User: How does this nanobody sit on its target, an antibiotic biosynthesis monooxygenase from Alcaligenaceae?

Target: MFVNLIYFPEIKKGKEEAFLAWFDESNRRLSSFPGFVRRTLLEPVSAGQYVGLIEHASKKTFMDMHHSPTQAELRMLGRSIFDGEPDPQFYEIVRGV

Starting nanobody: QVQLVESGGGLVQAGGSLRLSCAASGSIFSINIMGWYRQAPGKQRELVAAITSGGVTIYADSVKGRFTISRDNAKNTVYLQMNSLKPGDTAVYYCNLLQYEDLPYKDYWGQGTQVTVSS

Structure prediction before any mutation:
């Protein structure tokens, strides 16, 4: 199981609703790709940043989606929302229940 | 290693035009985004326009209809045609290359070129 934790930077003033809509649209468009498992948006309980939790069957299926024109369009649309760049961190699940 | 060299900036009267160019050299992967950002004194750097290696474009609302981004993939060069320039377009314009063919992503910036629009 391949995991991408995306740490989103500060959202531009007045753009929070656009950010949530953009994440929902990303979920809708990216969920049809082979190897898709789940996409979840985490809101900080206290101070902090939004985190996207993206799960795919493998690194290969993630990279196939990542290289798609769909992902490229969504990534560029997201650039108008943030003060900075999203910070993706990548993991393999090694233990769980 | 990647280097970005911007050119085409300068002084122009309001209503005029400029064409910016940015040439990327070095280890350039085929899956990337090139774009233009600008920063006016005392303001944050903002996206102006971006284009993927596949030709998908996006524009800031403030420049739609006036600016056109294009690229030549064979030359790894991105262009920004700026028409109907306004004093509010005065800024340093930075070229950006984001390579995302593999992980981690690689993000590169040019040194900037000054655009000054006089009234």
């Amino acid at each position: 199981m391949f995991v991408n934790l995306i740490y989103f930077p500060e959202i531009k003033k007045g753009k929070e609703e656009a950010f949530l809509a953009w994440f929902d649209e990303s979920n809708r468009r990216l969920s049809s790709f082979p190897g898709f498992v789940r996409r979840t948006l985490l809101e900080p309980v206290s101070a902090g940043q939004y985190v996207g939790l993206i799960e795919h069957a493998s690194k290969k299926t993630f990279m196939d989606m990542h290289h798609s024109p769909t992902q490229a369009e969504l990534r560029m649309l997201g650039r108008s929302i943030f003060d900075g760049e999203p910070d993706p961190q990548f993991y393999e699940i090694v233990r769980g229940v | 290693q990647v280097q970005l060299v911007e050119s085409g900036g300068g002084l122009v009267q309001a209503g005029g035009s400029l064409r910016l160019s940015c040439a990327a050299s070095g280890s350039i992967f085929s899956i990337n985004i090139m774009g233009w950002y600008r920063q006016a004194p005392g303001k944050q750097r903002e996206l102006v326009a971006a284009i993927t290696s596949g030709g998908v474009t996006i524009y800031a609302d403030s420049v739609k209809g006036r600016f056109t981004i294009s690229r030549d993939n064979a030359k790894n060069t991105v262009y920004l045609q700026m028409n109907s320039l306004k004093p509010g377009d005065t800024a340093v314009y930075y070229c950006n290359l984001l390579q995302y063919e593999d992980l981690p992503y690689k993000d590169y910036w040019g040194q900037g070129t000054q655009v000054t629009v006089s009234s």

Advisor: It lies mostly against helices. With each chain numbered sequentially, CDR1 meets target H67 and M76, CDR2 covers E73, M76 and L77, and CDR3 reaches M63, H66, R75 and the strand residues P88 and F90. Binder Y37 and N96 hydrogen-bond to target R79. All structures and binding effects here are computed, not measured. This design is the first baseline.

User: What does the first trial, V56→H + I58→E, do?

Advisor: In CDR2, V56 rests on target E73, and I58 on M76 and L77. Predicted affinity decreases, and no reliable pose emerges. Glutamate may suit that hydrophobic patch poorly, though either substitution could be responsible.

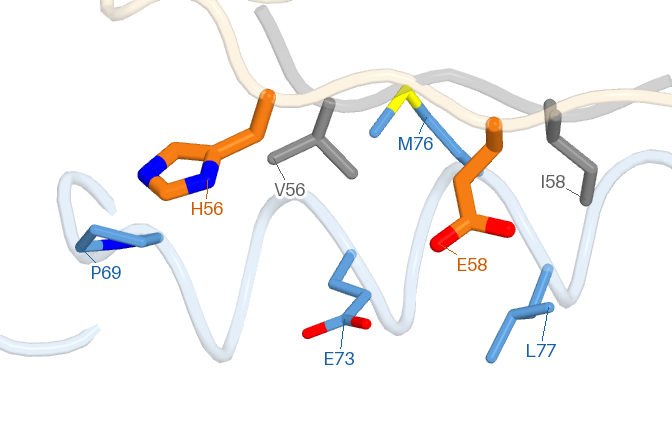
I58→E and V56→H, with old side chains gray, new ones orange, and target P69, E73, M76 and L77 blue. These views use one predicted model apiece and draw its polar contacts as dashes; the description keeps to bonds found in a majority of the models.

User: And A50→I + L103→I?

Advisor: A50 in CDR2 touches target M76, while L103 in CDR3 lies against target M63 and F90. Computed binding goes down, with the binder's placement uncertain. Isoleucine branches close to the backbone and might crowd either site.

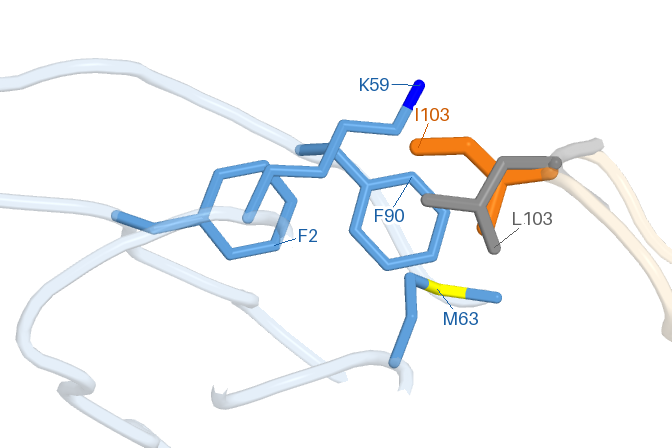
L103→I beside target F2, K59, M63 and F90.

User: What about L103→A + Y105→R?

Advisor: Near L103's contacts with target M63 and F90, binder Y105 hydrogen-bonds to target H66 and presses against H66, R75 and P88. The pair is predicted to destabilize the complex. There is no dependable structure, but alanine removes hydrophobic surface, and arginine could repel target R75.

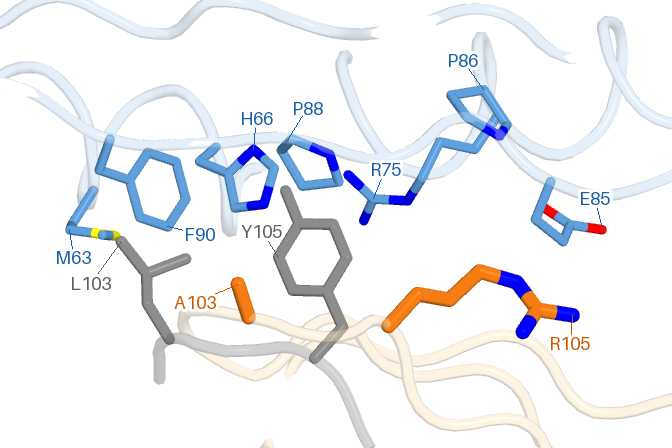
Y105→R and L103→A with target M63, H66, R75, P88 and F90.

User: How does T52→V + V56→Y fare?

Advisor: T52 in CDR2 grazes target A72, and V56 meets target E73. Predicted affinity is about unchanged, so the baseline stays. V52 remains marginal, while Y56 touches target P69 and E73 and hydrogen-bonds to the latter. That bond may merely replace one with water.

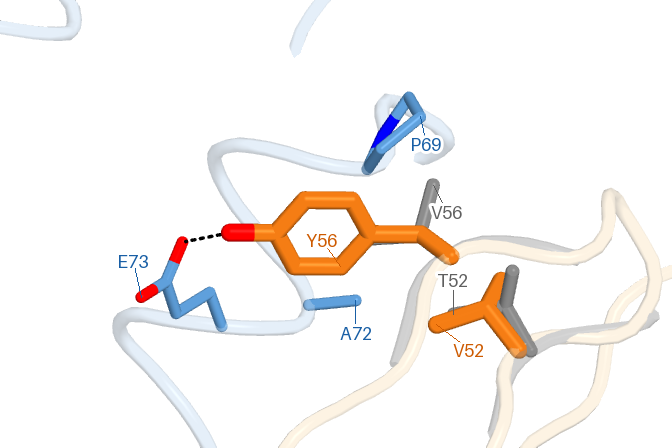
V56→Y and T52→V near target P69, A72 and E73, with the old binder overlaid on the new pose.

User: And T52→M + V56→W at the same positions?

Advisor: The old contacts are again target A72, lightly, and E73. Computed binding holds level, and neither substitution is kept. M52 lies against target P69 and A72, and W56 against P69. Extra bulk seems tolerated here without being useful.

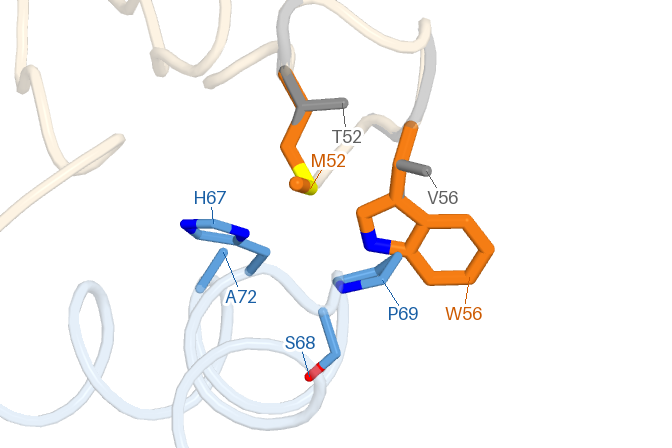
T52→M and V56→W near target H67, S68, P69 and A72, with the old binder overlaid on the new pose.

User: What happens with I31→V + D102→E?

Advisor: I31 in CDR1 leans on target H67, and D102 in CDR3 skims target K59 and M63. The change is expected to reduce affinity. Both substitutions are conservative, and without a trustworthy pose the loss goes unexplained.

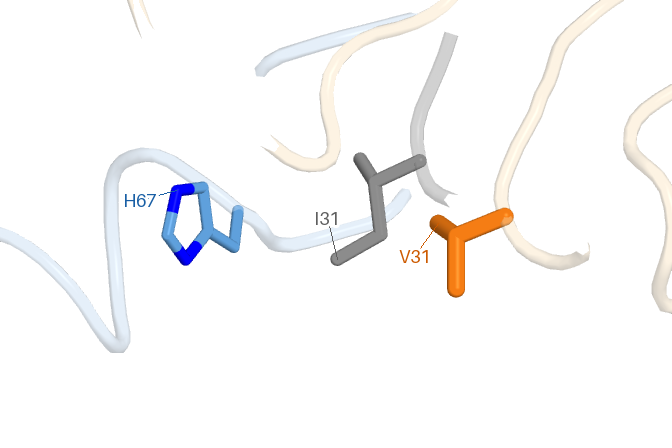
I31→V beside target H67.

User: What about L103→V + Y105→N?

Advisor: L103 covers target M63 and F90, and Y105 spans target H66, R75 and P88. Predicted affinity decreases, leaving no clear binding pose. Shrinking both side chains plausibly removes too much of CDR3's packing surface.

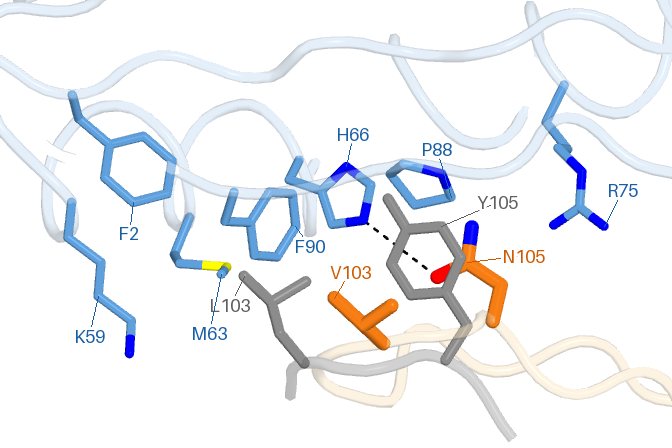
Y105→N and L103→V with target M63, H66, R75, P88 and F90.

User: And I31→V + L103→F?

Advisor: I31 meets target H67, and L103 target M63 and F90. Computed binding stays about the same, as does the baseline's place as the design to beat. V31 retains its contact, while F103 lies against target F62, H66, P88 and F90, and binder Y105 loses P88. The ring seems to redistribute packing. Valine's acceptance at 31 also casts suspicion on D102→E earlier.

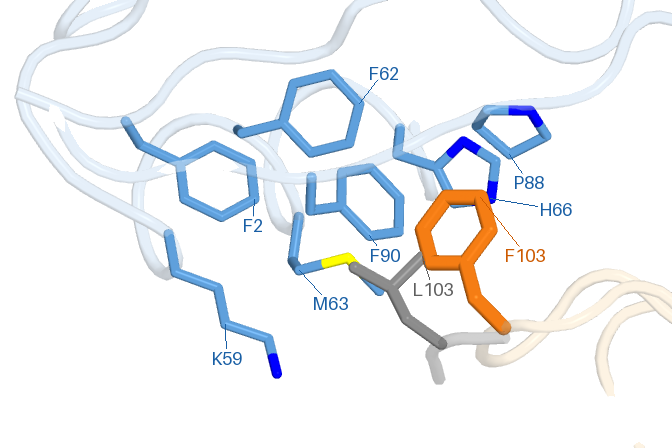
L103→F among target F62, M63, H66, P88 and F90.

User: What does D102→Q + D107→I do?

Advisor: Both CDR3 aspartates make only glancing contact, D102 with target K59 and M63, and D107 with target R79 and E85. Replacing them is predicted to destabilize the complex, and the pose is unresolved. Weaker attraction to the target's positive K59 and R79 is one possible cause.

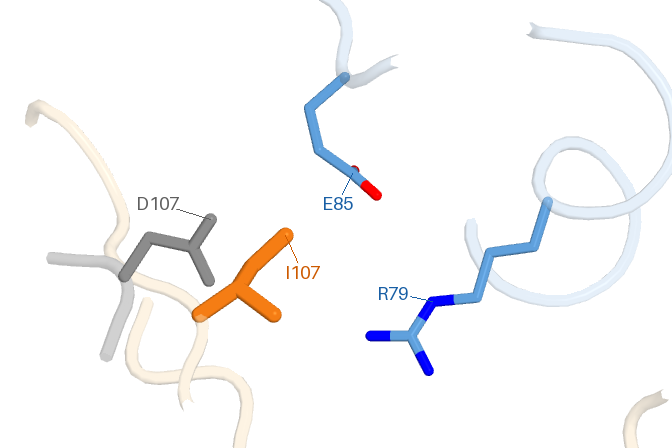
D107→I near target R79 and E85.

User: How about I58→L + Y105→W?

Advisor: I58 sits on target M76 and L77, while Y105 bonds to target H66 and also touches R75 and P88. Predicted affinity increases, making this the new baseline. L58 keeps the same partners, and W105 settles against target A72 and R75. Binder I31 moves from target H67 to P69, and binder E101 loses its backbone hydrogen bond to H67. The broader indole may cover the helix better, though leucine could contribute too.

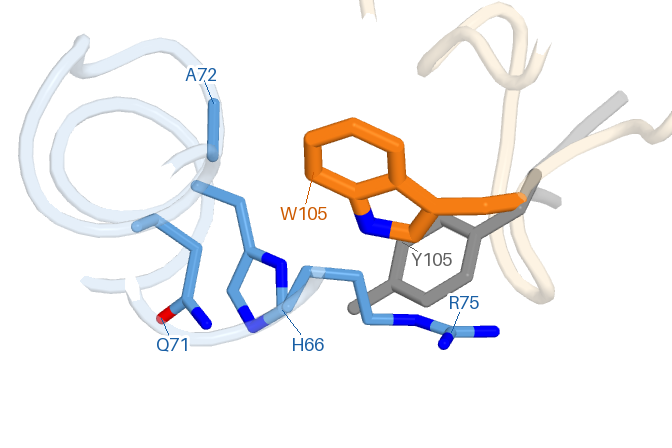
Y105→W with target H66, Q71, A72 and R75, the old binder overlaid on the new pose.

User: From there, what does T57→Q + L103→V give?

Advisor: T57 in CDR2 brushes target M76, and L103 now contacts target M63, H66 and F90. Computed binding hardly moves, so the baseline stands. Q57 stays peripheral, and V103 touches target M63, P88 and F90. This patch appears to accept several hydrophobic shapes, which points toward Y105→N in the earlier valine trial.

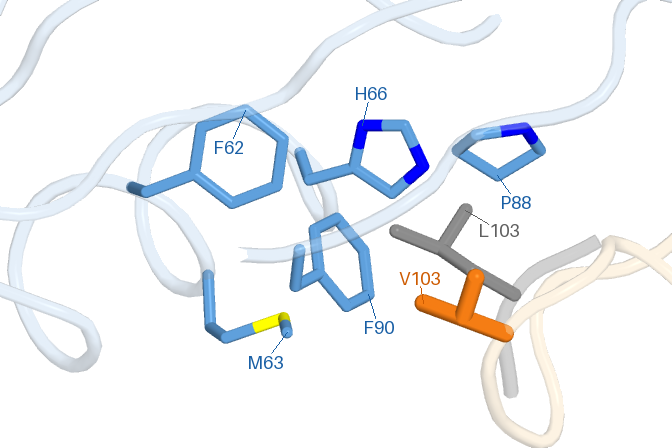
L103→V among target F62, M63, H66, P88 and F90.

User: And I51→N + N96→D?

Advisor: I51 in CDR2 only just reaches target M76, while N96 in CDR3 hydrogen-bonds to target R79. These substitutions are expected to reduce affinity. D96 forms a salt bridge with R79, but the pose shifts: among other changes, binder W105 loses target A72, and binder I31 returns from target P69 to H67. Burying a charge may cost more than the bridge repays, or losing I51 may loosen the nanobody's core.

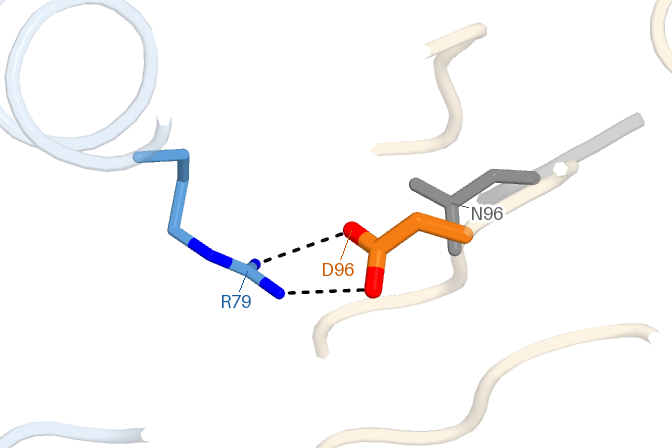
N96→D beside target R79.

User: What comes of I31→Q + A50→V?

Advisor: In the baseline, I31 rests on target P69 and A50 on target M76. Computed binding goes down sharply, with no credible pose. Glutamine may match the proline ring poorly, and valine may crowd the methionine.

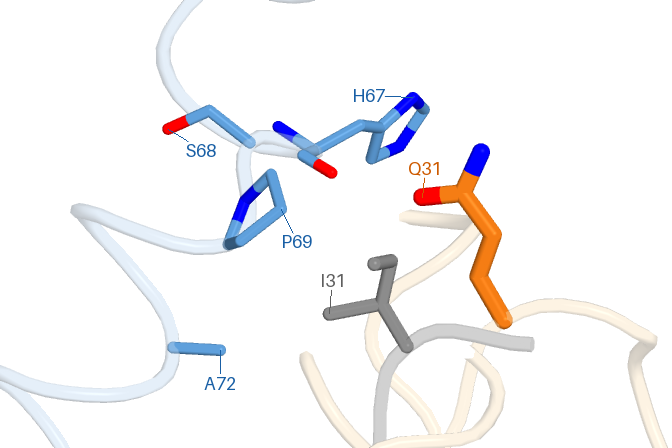
I31→Q near target H67, S68, P69 and A72.

User: What about I33→W + I51→F?

Advisor: I33 in CDR1 fits against target A72 and M76, and I51 grazes that same methionine. Predicted affinity decreases greatly, and the binder cannot be placed reliably. Tryptophan may be too large against the helix, or phenylalanine may disturb CDR2's support.

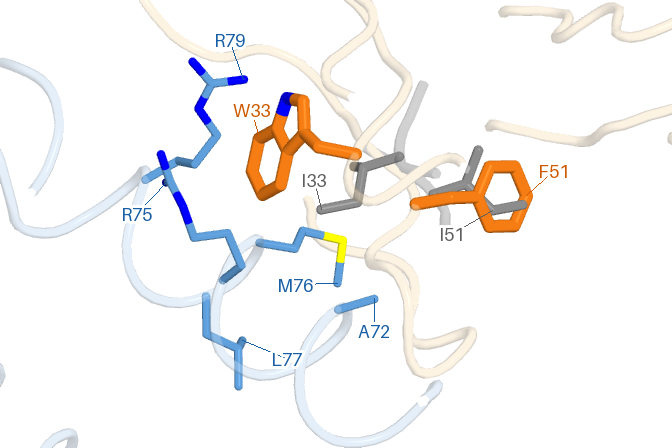
I33→W and I51→F near target A72, R75, M76, L77 and R79, with the variant overlaid on the earlier pose.

User: And A50→F + W105→Y?

Advisor: A50 faces target M76, and W105 covers target A72 and R75. The pair is predicted to destabilize the complex severely, leaving its geometry uncertain. Restoring tyrosine may undo an earlier gain. Every larger residue tried at 50 also accompanies a loss, suggesting little room there, although none is tested alone.

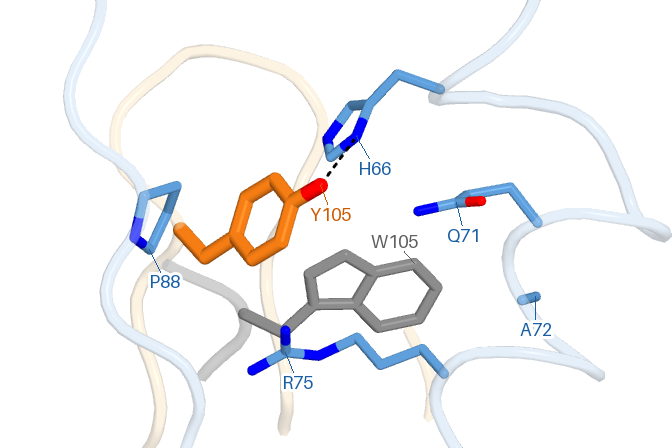
W105→Y with target H66, Q71, A72, R75 and P88.

User: How does V56→A + D102→G fare?

Advisor: V56 now touches target E73 and M76, while D102 has no lasting partner. Computed binding goes up, and both substitutions join the baseline. A56 keeps only E73, and G102 still makes no steady contact, so the contacts do not explain the gain. Glycine might let CDR3 bend more comfortably.

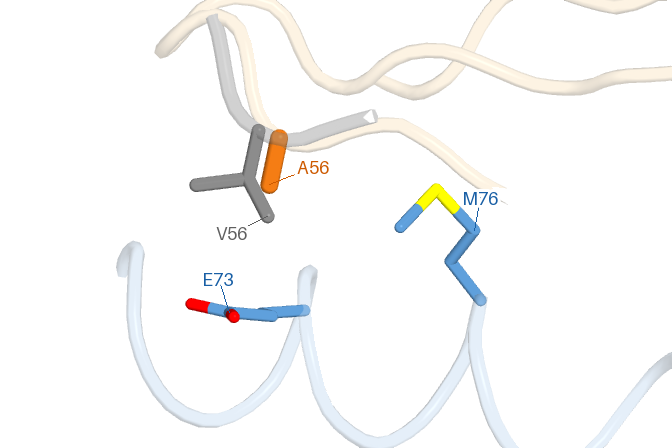
V56→A beside target E73 and M76.

User: What does G54→A + P104→L do?

Advisor: Neither G54 in CDR2 nor P104 in CDR3 consistently touches the target. The change is expected to enhance affinity greatly and becomes the baseline. A54 brushes target P69, L104 rests on target P88, and binder L103 gains target F2 and K59. Replacing proline plausibly frees the loop while adding hydrophobic surface toward the strands, though alanine's share is unknown.

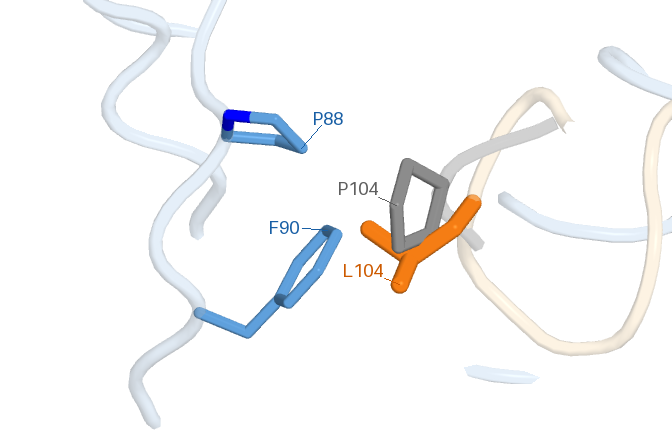
P104→L near target P88 and F90.

User: And N96→S + L98→I?

Advisor: N96 hydrogen-bonds to target R79, and its CDR3 neighbor L98 lies along target R75 and R79. Predicted affinity decreases steeply. S96 loses steady contact, and I98 keeps only R79. Binder I33, L104 and W105 lose target R75, P88 and H66, respectively, although CDR3 gains backbone hydrogen bonds to target H66 and H67. The original pair probably helps seat the binder around the arginines.

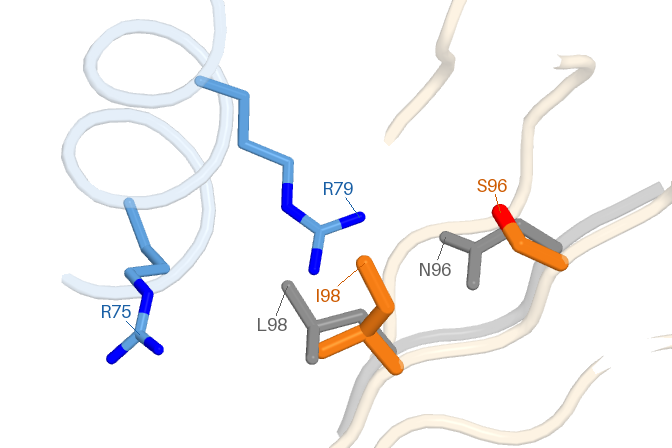
L98→I and N96→S beside target R75 and R79.

User: Which design is best overall, and what does this target want?

Advisor: The best carries G54→A + V56→A + I58→L + D102→G + P104→L + Y105→W. Its predicted affinity is far above the start's, and its interface is modelled with confidence.

Final nanobody: QVQLVESGGGLVQAGGSLRLSCAASGSIFSINIMGWYRQAPGKQRELVAAITSAGATLYADSVKGRFTISRDNAKNTVYLQMNSLKPGDTAVYYCNLLQYEGLLWKDYWGQGTQVTVSS

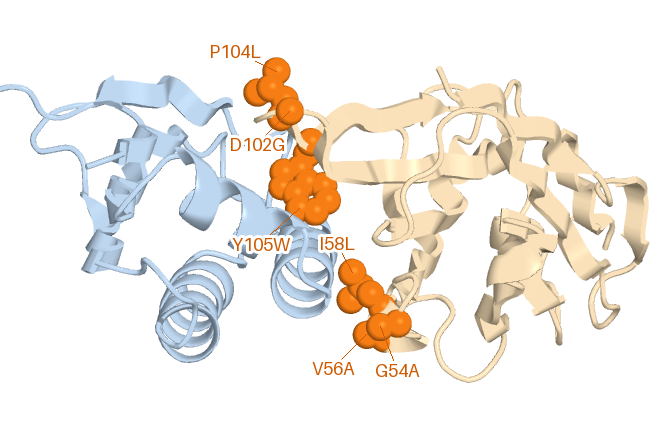
The whole final complex, with the target pale blue, the binder pale orange and side chains that differ from the start as orange spheres.

The predictions favor hydrophobic side chains of closely matched size along the target's helical face: binder I31 at target P69, and binder I33, a small A50 and L58 around target M76. Binder L98 and a broad aromatic at 105, tryptophan in the best design, lie along target R75. Target R79 calls for polar partners, with hydrogen bonds from binder Y37 and N96 and a salt bridge from D107. Toward the strands, the favored CDR3 has glycine at 102 and hydrophobic residues at 103 and 104, reaching target F2, P88 and F90.

Binder positions 52 and 56 tolerate bulk without a predicted benefit. The predictions argue against enlarging 33 or 50, putting a charge at 58, making 31 or 51 polar, removing the aromatic at 105, or disturbing the binder residues around target R79. Because every trial pairs substitutions, these preferences for individual positions remain inferences.